Substitutions in a minibinder against a DUF2147 domain-containing protein

The target is a DUF2147 domain-containing protein from Cytophagales.

Target sequence: MSMNPRAKHITEGSWYPGRTTSKVTIAPCGNKFCGTITWIKDPSKAIKNGEVGAVIFKDFTVTDQHTLEGGKIYDPRNDKWYSGRLKVGSDGRLEVRGWVGMPTFGKSMHWTRAN

Starting binder sequence: NNDDTDEGFFKNILKASMQVLAKMMSDPKQRAFIKRIVSPQLFKDVEDLAEKAKNGIYTKEALDKAREVVKELEKAIKAAEAAAKAANQ

This is the structural model for those sequences.
Amino acid sequence: MSMNPRAKHITEGSWYPGRTTSKVTIAPCGNKFCGTITWIKDPSKAIKNGEVGAVIFKDFTVTDQHTLEGGKIYDPRNDKWYSGRLKVGSDGRLEVRGWVGMPTFGKSMHWTRAN
Amino acid sequence: NNDDTDEGFFKNILKASMQVLAKMMSDPKQRAFIKRIVSPQLFKDVEDLAEKAKNGIYTKEALDKAREVVKELEKAIKAAEAAAKAANQ
């Protein structure tokens, strides 16, 4: 019987941002949660600031059992950070919502879990 | 679909920001509130971006401006809230 000193938040693990050509892994980083690009199918097609190892989610904290809030989402093409919310919906997809200013100024995309 | 790419996603955030500004400026109560709490220049910037959104104008220049205008608007709203809280102590 193995011991697990911490239950994982449902957002943790690897996700496909759209097509299955890269993976982003959400995991604890210090007292908060981060998302890192952990795999790119064809690394020669990686964009500047979006290579394996790039942090694209930072400073996220748990607000309920399905949701991380208070963090930022990185746009590597323009080197800009946006406010964000990460939430796993009932369909098992990760809603990635980004905005500037207030959350009502935002848009969402939905990622599928990867193995 | 542009919504399936990082570039399309972030551009859509800025478009949505401009569309929300247009919606706020079309509501007389929200327009009056914004006018009261921001500088005359920031108010003009909000008006200009709202008008561009109404006309479907989403140039790179407009989108970049929207990013800064929305941040400044959030700061003004937070400052107004903090001032009201301090006045009630």
């Amino acid at each position: 019987m193995s011991m697990n000193p911490r239950a994982k938040h449902i957002t943790e693990g690897s996700w496909y941002p759209g097509r299955t050509t890269s993976k982003v892994t959400i995991a604890p980083c210090g007292n908060k949660f981060c998302g890192t690009i952990t795999w790119i199918k064809d690394p020669s097609k990686a964009i500047k600031n979006g290579e394996v190892g790039a942090v694209i989610f930072k400073d996220f904290t748990v607000t309920d059992q399905h949701t991380l809030e208070g963090g930022k989402i990185y746009d590597p093409r323009n080197d800009k950070w946006y406010s964000g919310r990460l939430k796993v919906g009932s369909d098992g997809r990760l809603e990635v919502r980004g905005w500037v200013g207030m959350p009502t100024f935002g848009k969402s995309m939905h990622w599928t879990r990867a193995n | 679909n542009n919504d399936d790419t990082d570039e399309g996603f972030f551009k859509n955030i800025l478009k949505a920001s401009m569309q929300v500004l247009a919606k706020m400026m079309s509501d007389p109560k929200q327009r009056a509130f914004i006018k009261r709490i921001v500088s005359p220049q920031l108010f003009k910037d909000v008006e200009d971006l709202a008008e561009k959104a109404k006309n479907g104008i989403y140039t790179k220049e407009a989108l970049d401006k929207a990013r800064e205008v929305v941040k400044e608007l959030e700061k003004a709203i937070k400052a107004a809230e903090a001032a009201a809280k301090a006045a009630n102590q």

All structures and outcomes described here are computed predictions, and none comes from an experiment.

(1) The first mutant carries Arg67→Phe in binder helix 4. The arginine hydrogen-bonds to the backbone of target Trp81 but lies against the similarly charged Lys80. Predicted affinity rises sharply over the starting design, and this mutant becomes the incumbent. The phenyl ring contacts target Lys80, Tyr82 and Val100. Binder Glu7 and Glu68 gain salt bridges to target Arg77 and Lys80, respectively, while binder Ile77 leaves target Met102. Relief of charge repulsion and added nonpolar contact may both help in this background.

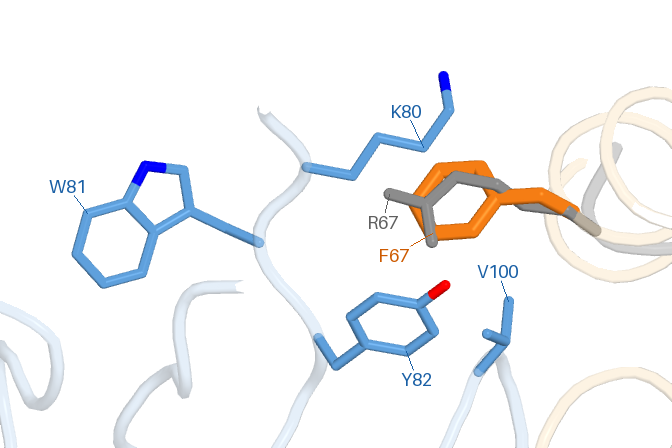
Arg67→Phe beside target Lys80, Trp81, Tyr82 and Val100, with the old side chain gray, the new one orange and target residues blue. Throughout, dashed lines are the polar contacts of just the one model drawn; the discussion ignores those that don't recur across predictions.

(2) Phe9→Leu replaces a helix 1 ring that rests on target Lys107, Ser108 and Met109. The substitution is predicted to be deleterious and is not kept. Leucine reaches the same residues, so no missing partner explains the loss. The smaller side chain may cover this stretch of strand less fully.

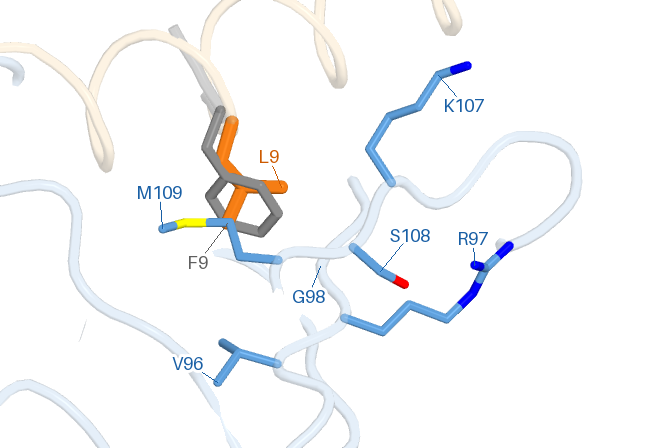
Phe9→Leu among target Val96, Gly98, Lys107, Ser108 and Met109.

(3) Phe10→His and Val20→Leu are made together in helix 1. Binder Phe10 lies against target Ile73, Tyr74, Asp75 and Tyr82, and binder Val20 against target Phe105. By the model, the mutant is far less likely to bind than the incumbent. It cannot be placed reliably on the target, leaving its contacts unknown. A smaller, more polar ring may suit position 10 poorly, but the two effects cannot be separated.

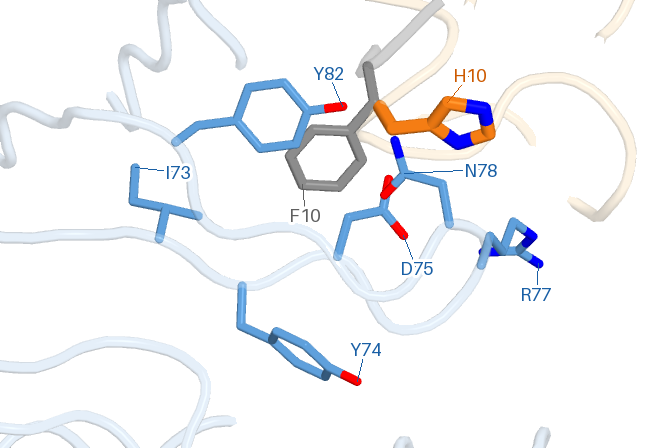
Phe10→His with target Ile73, Tyr74, Asp75 and Tyr82.

(4) Phe10→Val alters only the ring that meets target Ile73, Tyr74, Asp75 and Tyr82. The result is a large predicted loss, and the incumbent stands. Again no dependable bound arrangement emerges. A short, branched side chain probably cannot span the surface that the ring covers, suggesting that this position helps anchor helix 1.

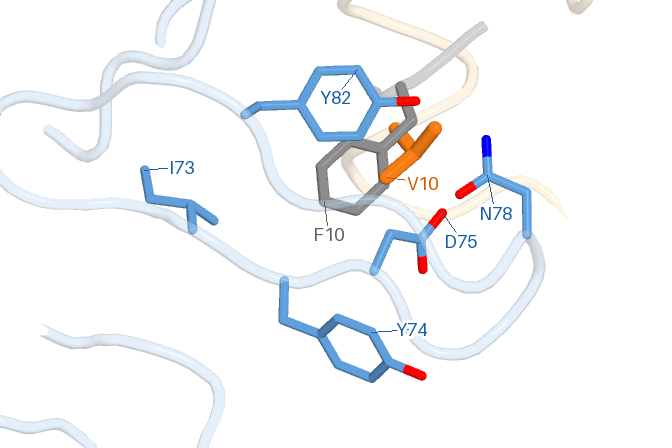
Phe10→Val near target Ile73, Tyr74, Asp75 and Tyr82.

(5) This mutant combines Leu14→Ile and Ala16→Glu in helix 1. The leucine contacts target Tyr82, and the alanine only grazes target Phe105 and Lys107. Predicted affinity falls steeply. Isoleucine keeps the Tyr82 contact, while glutamate meets Phe105 and forms a salt bridge with Lys107. However, the bridges from binder Glu7 and Glu68 to target Arg77 and Lys80 disappear. Their loss, or the lower helix propensity of isoleucine, may outweigh the new ion pair.

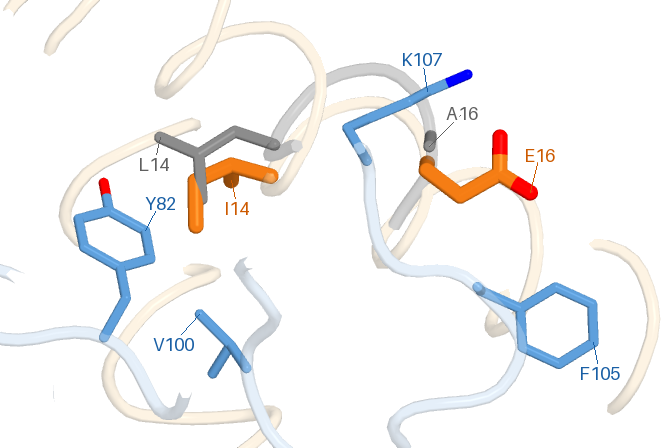
Leu14→Ile and Ala16→Glu with target Tyr82, Val100, Phe105 and Lys107.

(6) Asn12→Asp changes a helix 1 residue touching target Lys107, and Gln30→Asp changes a helix 2 residue with no persistent target contact. The pair is predicted to be neutral and is not carried forward. Binder Asp12 still touches the lysine, and Asp30 stays off the interface. No salt bridge appears, which may be why the added negative charge brings no advantage.

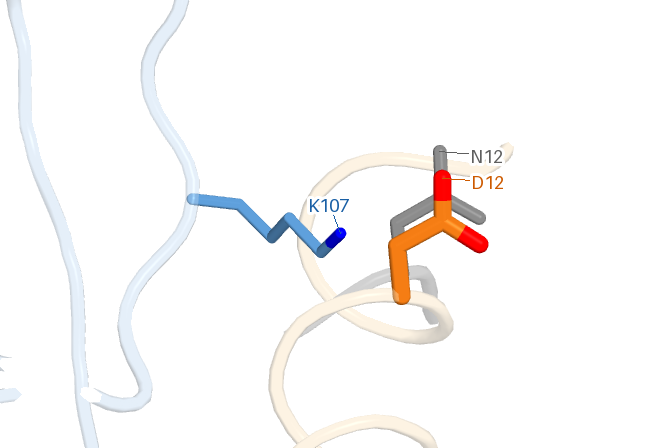
Asn12→Asp next to target Lys107.

(7) Glu74→Ser shortens a helix 4 side chain that contacts Gly101 in a target loop. The substitution is predicted to be beneficial and joins Phe67 in the incumbent. Serine touches target Gly101 and Met102 and hydrogen-bonds to the Met102 backbone. Binder Ser17 and Leu21 gain contact with target Phe105, Ser17 also bonding to its backbone, although binder Ile13 loses target Trp99. A small polar residue plausibly lets the loop settle closer to both helices.

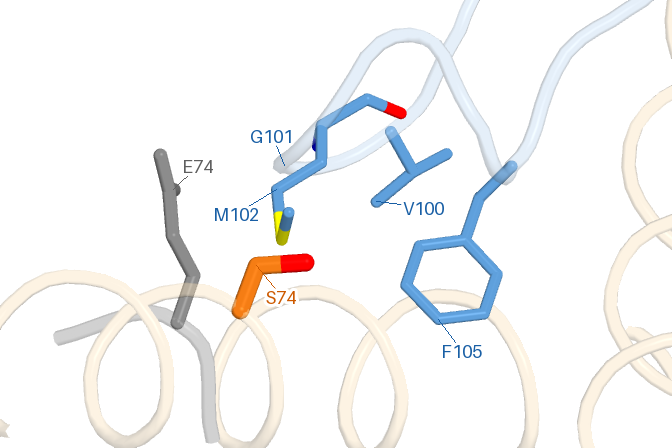
Glu74→Ser beside target Val100, Gly101, Met102 and Phe105.

(8) Ile13→Tyr places an aromatic ring where helix 1 meets target Tyr82, Gly98 and Lys107. The model finds this mutant less likely to bind. Tyrosine keeps those partners, but the binder shifts: its Phe9 loses target Lys107 and Ser108, its Phe10 trades target Ile73 for Ile47 and Pro76, and its Lys11 approaches the like charge of target Lys107. The ring seems too bulky to fit without displacing its neighbors.

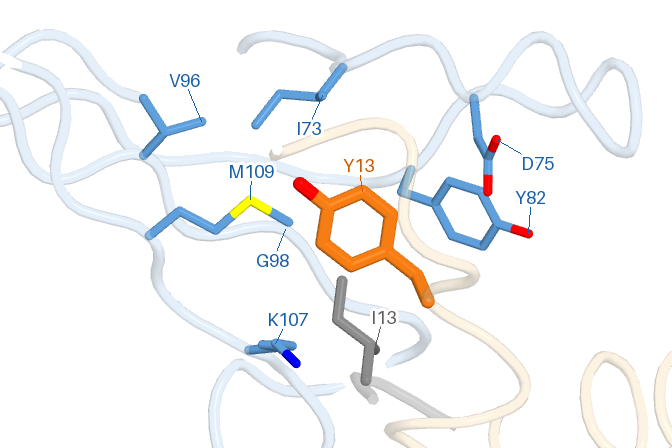
Ile13→Tyr among target Tyr82, Val96, Gly98 and Lys107.

(9) Leu14→Phe and Phe67→Leu exchange side chains between helices 1 and 4. In the incumbent, Leu14 brushes target Tyr82 and Val100, while Phe67 contacts both of these and target Lys80. A large predicted loss follows. The ring at position 14 now reaches all of them, and binder Leu67 retains only Val100. The binder moves, losing its Ile13 contact with target Lys107 and its Glu68 bridge to target Lys80. The two positions appear not to be interchangeable, despite facing the same patch.

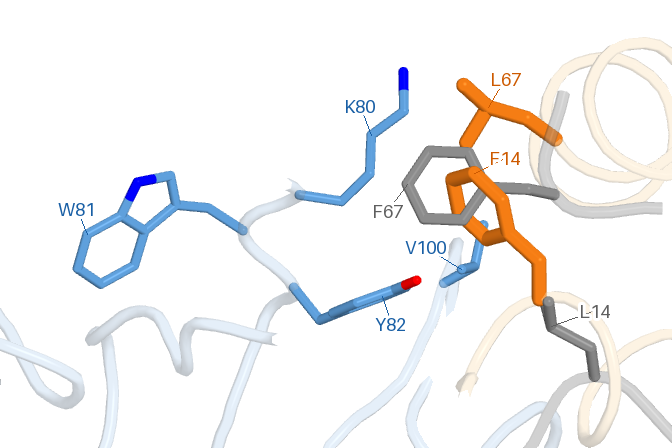
Leu14→Phe and Phe67→Leu with target Lys80, Trp81, Tyr82 and Val100.

(10) Asn1→Met is paired with Phe10→Tyr. The terminal asparagine has no stable target partner, whereas the phenylalanine contacts target Ile73, Tyr74, Asp75 and Tyr82. Predicted affinity is about unchanged, and the incumbent is retained. Tyrosine meets target Asp75, Arg77 and Asn78, with a backbone hydrogen bond to Asp75. As the binder repositions, its Phe9 leaves target Lys107 and Ser108 for Ile73, Asp75 and Trp111, and its Glu7 bridge to target Arg77 opens. The new contacts may roughly offset those lost.

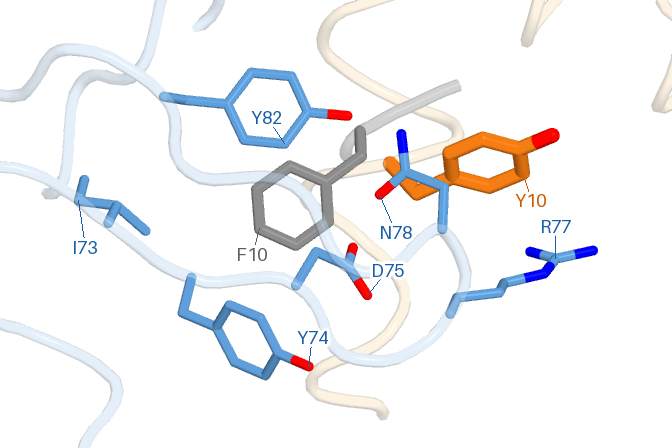
Phe10→Tyr near target Ile73, Asp75, Arg77, Asn78 and Tyr82.

(11) Ala16→Ser in helix 1 accompanies Lys71→Tyr in helix 4. The alanine contacts target Lys107, and the lysine just reaches target Val100. By the model, the mutant is about as likely to bind as the incumbent, and neither substitution is kept. Serine preserves the Lys107 contact and tyrosine rests more fully on Val100, apparently without net benefit.

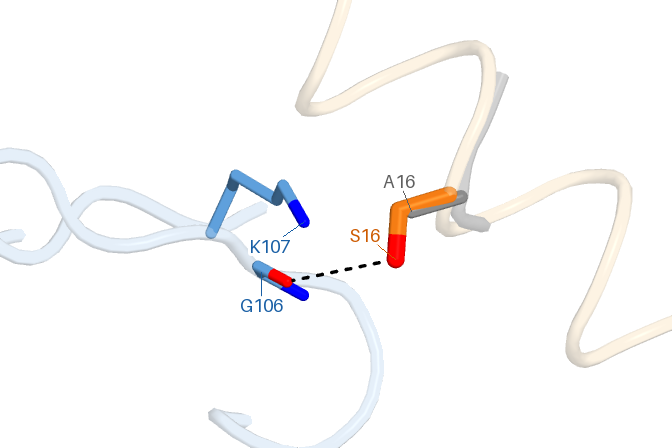
Ala16→Ser beside target Gly106 and Lys107.

(12) Phe67→Arg restores the starting residue in place of the ring contacting target Lys80, Tyr82 and Val100. The reversion is predicted to be neutral, and the incumbent keeps Phe67. Arginine touches target Lys80 and Tyr82 and regains the Trp81 backbone bond, while the like-charge approach returns and binder Glu68 loses its salt bridge. The large advantage of phenylalanine in mutant 1 thus depends on context. Binder Ser74, the only other difference, may make position 67 less decisive, though the contacts do not show how.

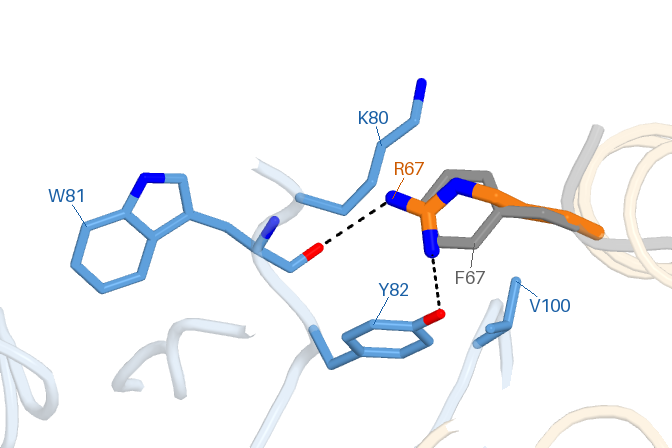
Phe67→Arg with target Lys80, Trp81, Tyr82 and Val100.

(13) Ile13→Phe enlarges the helix 1 side chain facing target Tyr82, Gly98 and Lys107. The substitution is predicted to be strongly deleterious. The ring adds target Arg97 and Met109 to these partners, but the binder is displaced, its Phe9 leaving target Lys107 and Ser108 and its Glu7 losing the bridge to target Arg77. As with tyrosine, extra bulk over target Gly98 probably disturbs the seating of the helix.

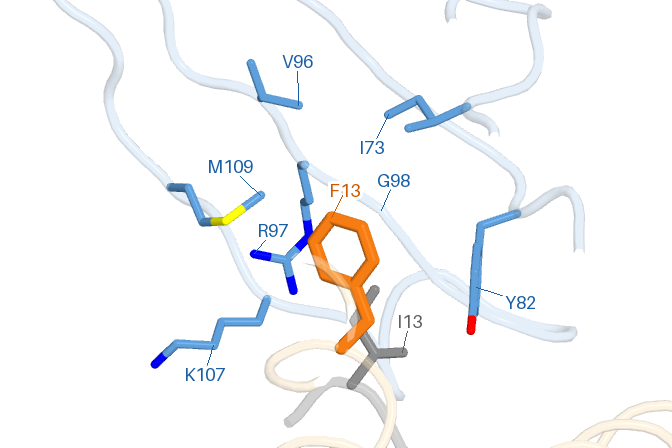
Ile13→Phe among target Tyr82, Arg97, Gly98, Lys107 and Met109.

(14) Asp6→Ala changes a residue early in helix 1 that forms a salt bridge with target Arg77. Predicted affinity falls. Alanine makes no lasting target contact; binder Phe9 also loses target Lys107, and binder Glu68 its bridge to target Lys80, although binder Lys71 gains target Val100. The likely cost is that position 6 gives up an interaction and supplies nothing in its place.

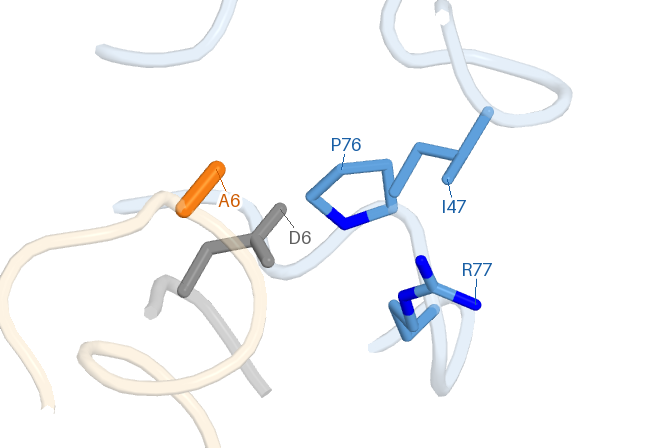
Asp6→Ala near target Ile47, Pro76 and Arg77.

(15) Met24→Leu alters a residue at the far end of helix 1 that touches target Phe105. There is no appreciable predicted gain or loss, and methionine stays. The shorter leucine does not consistently reach the target. This contact appears dispensable, perhaps because binder Ser17, Val20 and Leu21 also cover the same ring.

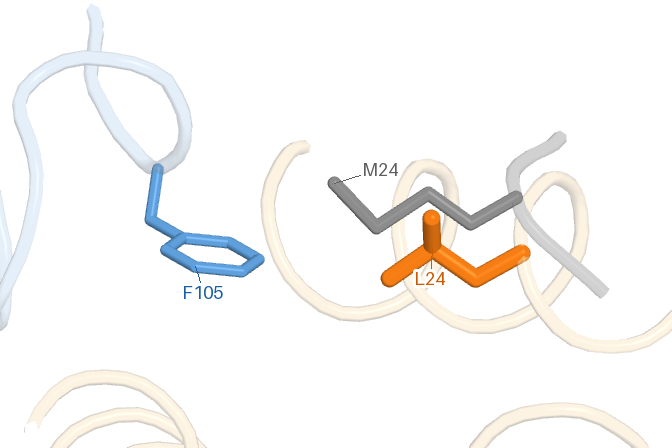
Met24→Leu beside target Phe105.

(16) Asp3→Ser in the N-terminal loop is combined with Phe67→Ile. The aspartate skims target His110, and the phenylalanine contacts target Lys80, Tyr82 and Val100. This mutant is less likely to bind, by the model. Serine lightly touches target Lys45, and isoleucine retains only target Lys80. Binder Phe9 and Ile13 lose target Lys107, while contacts form elsewhere with target Trp99, Val100 and Phe105. Reduced reach at position 67 is a plausible cause, but is not isolated here.

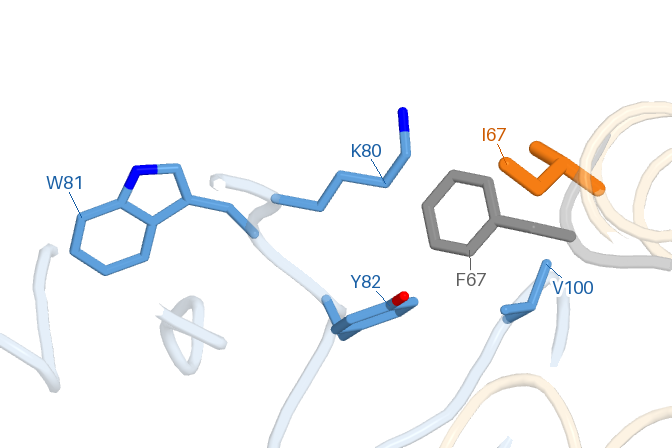
Phe67→Ile with target Lys80, Trp81, Tyr82 and Val100.

(17) Asp6→Phe and Val70→Pro are introduced together. The aspartate pairs with target Arg77, and the valine, in helix 4, contacts target Val100 and Phe105. The result is a predicted gain, and both enter the incumbent. Binder Phe6 reaches a different, nonpolar patch at target Ile56 and Trp111, while proline keeps the partners of valine. Binder Ile13 and Lys71 gain target Trp99 and Val100, respectively, and binder Glu68 loses its salt bridge. The new aromatic contacts may more than replace the ion pairs, but a contribution from proline, usually costly within a helix, cannot be excluded.

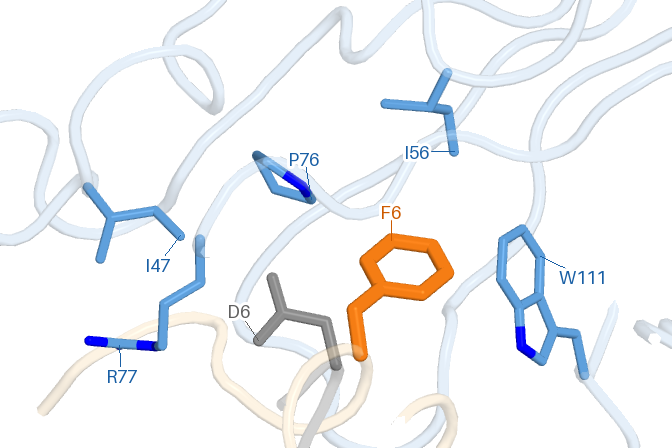
Asp6→Phe among target Ile47, Ile56, Arg77 and Trp111.

(18) Glu7→Lys and Val20→Thr both lie in helix 1. The glutamate forms a salt bridge with target Arg77, and the valine rests on target Thr104 and Phe105. Predicted affinity holds about level, and the incumbent is unchanged. Lysine finds no regular partner. Threonine keeps the contacts of valine and hydrogen-bonds to the target Thr104 backbone, while binder Ser17 loses its bond to target Phe105. These polar interactions may be individually minor or may compensate for one another.

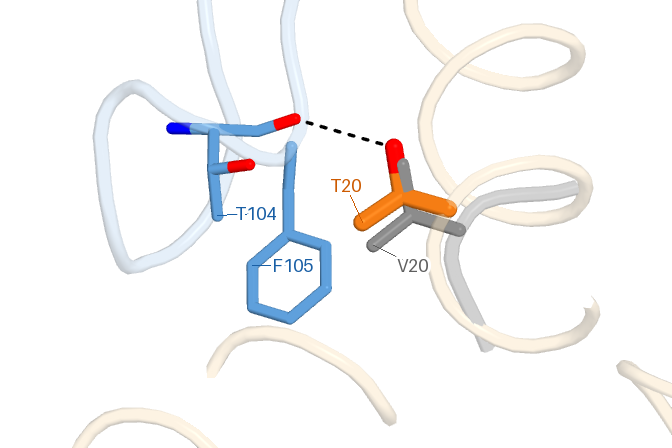
Val20→Thr beside target Thr104 and Phe105.

(19) Ser17→Asp is combined with Phe67→Gly. The serine touches target Phe105 and bonds to its backbone, and the phenylalanine lies against target Lys80, Tyr82 and Val100. The model makes this mutant much less likely to bind. Aspartate still touches Phe105 but bonds to the backbone of target Gly106, and glycine scarcely reaches Val100. Binder Glu68 regains its salt bridge, while binder Ile13 loses target Trp99. An unfilled patch, a more flexible helix 4 and a charge beside a nonpolar ring could each contribute.

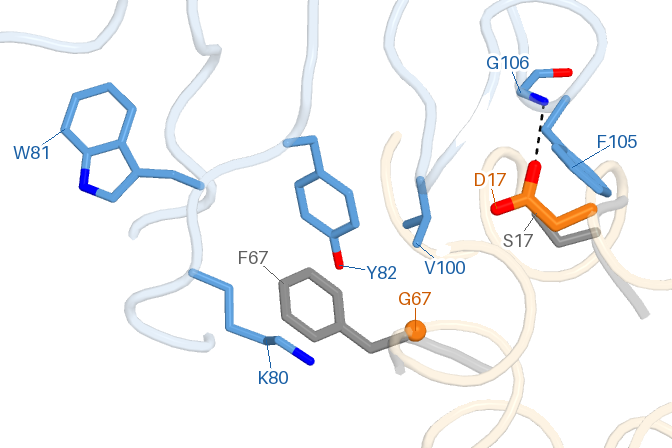
Ser17→Asp and Phe67→Gly with target Lys80, Tyr82, Val100, Phe105 and Gly106.

The best design overall is mutant 17, which carries Asp6→Phe, Arg67→Phe, Val70→Pro and Glu74→Ser. By the model, it is far more likely to bind than the starting design, and its interface is predicted with confidence.

Final binder sequence: NNDDTFEGFFKNILKASMQVLAKMMSDPKQRAFIKRIVSPQLFKDVEDLAEKAKNGIYTKEALDKAFEVPKELSKAIKAAEAAAKAANQ

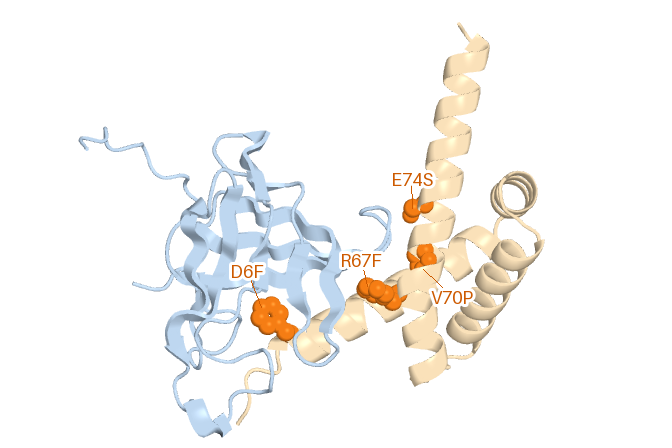
The whole final complex, with the target pale blue, the binder pale orange and side chains that differ from the start as orange spheres.

The predictions favor a largely nonpolar face on binder helices 1 and 4. In helix 1, phenylalanine is preferred to leucine at position 9, against target Lys107, Ser108 and Met109. Position 10 calls for a large aromatic ring near target Ile73 and Tyr82, with tyrosine tolerated in a shifted arrangement. Position 13, over target Gly98, suits the more compact isoleucine. Position 6 does better with a side chain that reaches the target: aspartate toward Arg77 or, in the best design and tested only alongside binder Pro70, phenylalanine toward Ile56 and Trp111.

In helix 4, the model favors serine at position 74, where it can bond to the backbone of target Met102. Position 67 appears to need enough reach to cover the patch around target Lys80 and Tyr82. Phenylalanine provides it, and arginine does about as well once binder Ser74 is present. Binder Ser17, Val20, Leu21 and Pro70 surround target Phe105, while positions 12, 24 and 71 tolerate the substitutions tried.

The predictions argue against valine at binder position 10, aromatic rings at 13 and alanine at 6. Leucine, isoleucine and glycine at 67 also warrant caution, although each is tested only with a second substitution. An added contact or salt bridge is not favored for its own sake, since several mutants gain one and still lose predicted affinity as other parts of the interface come apart.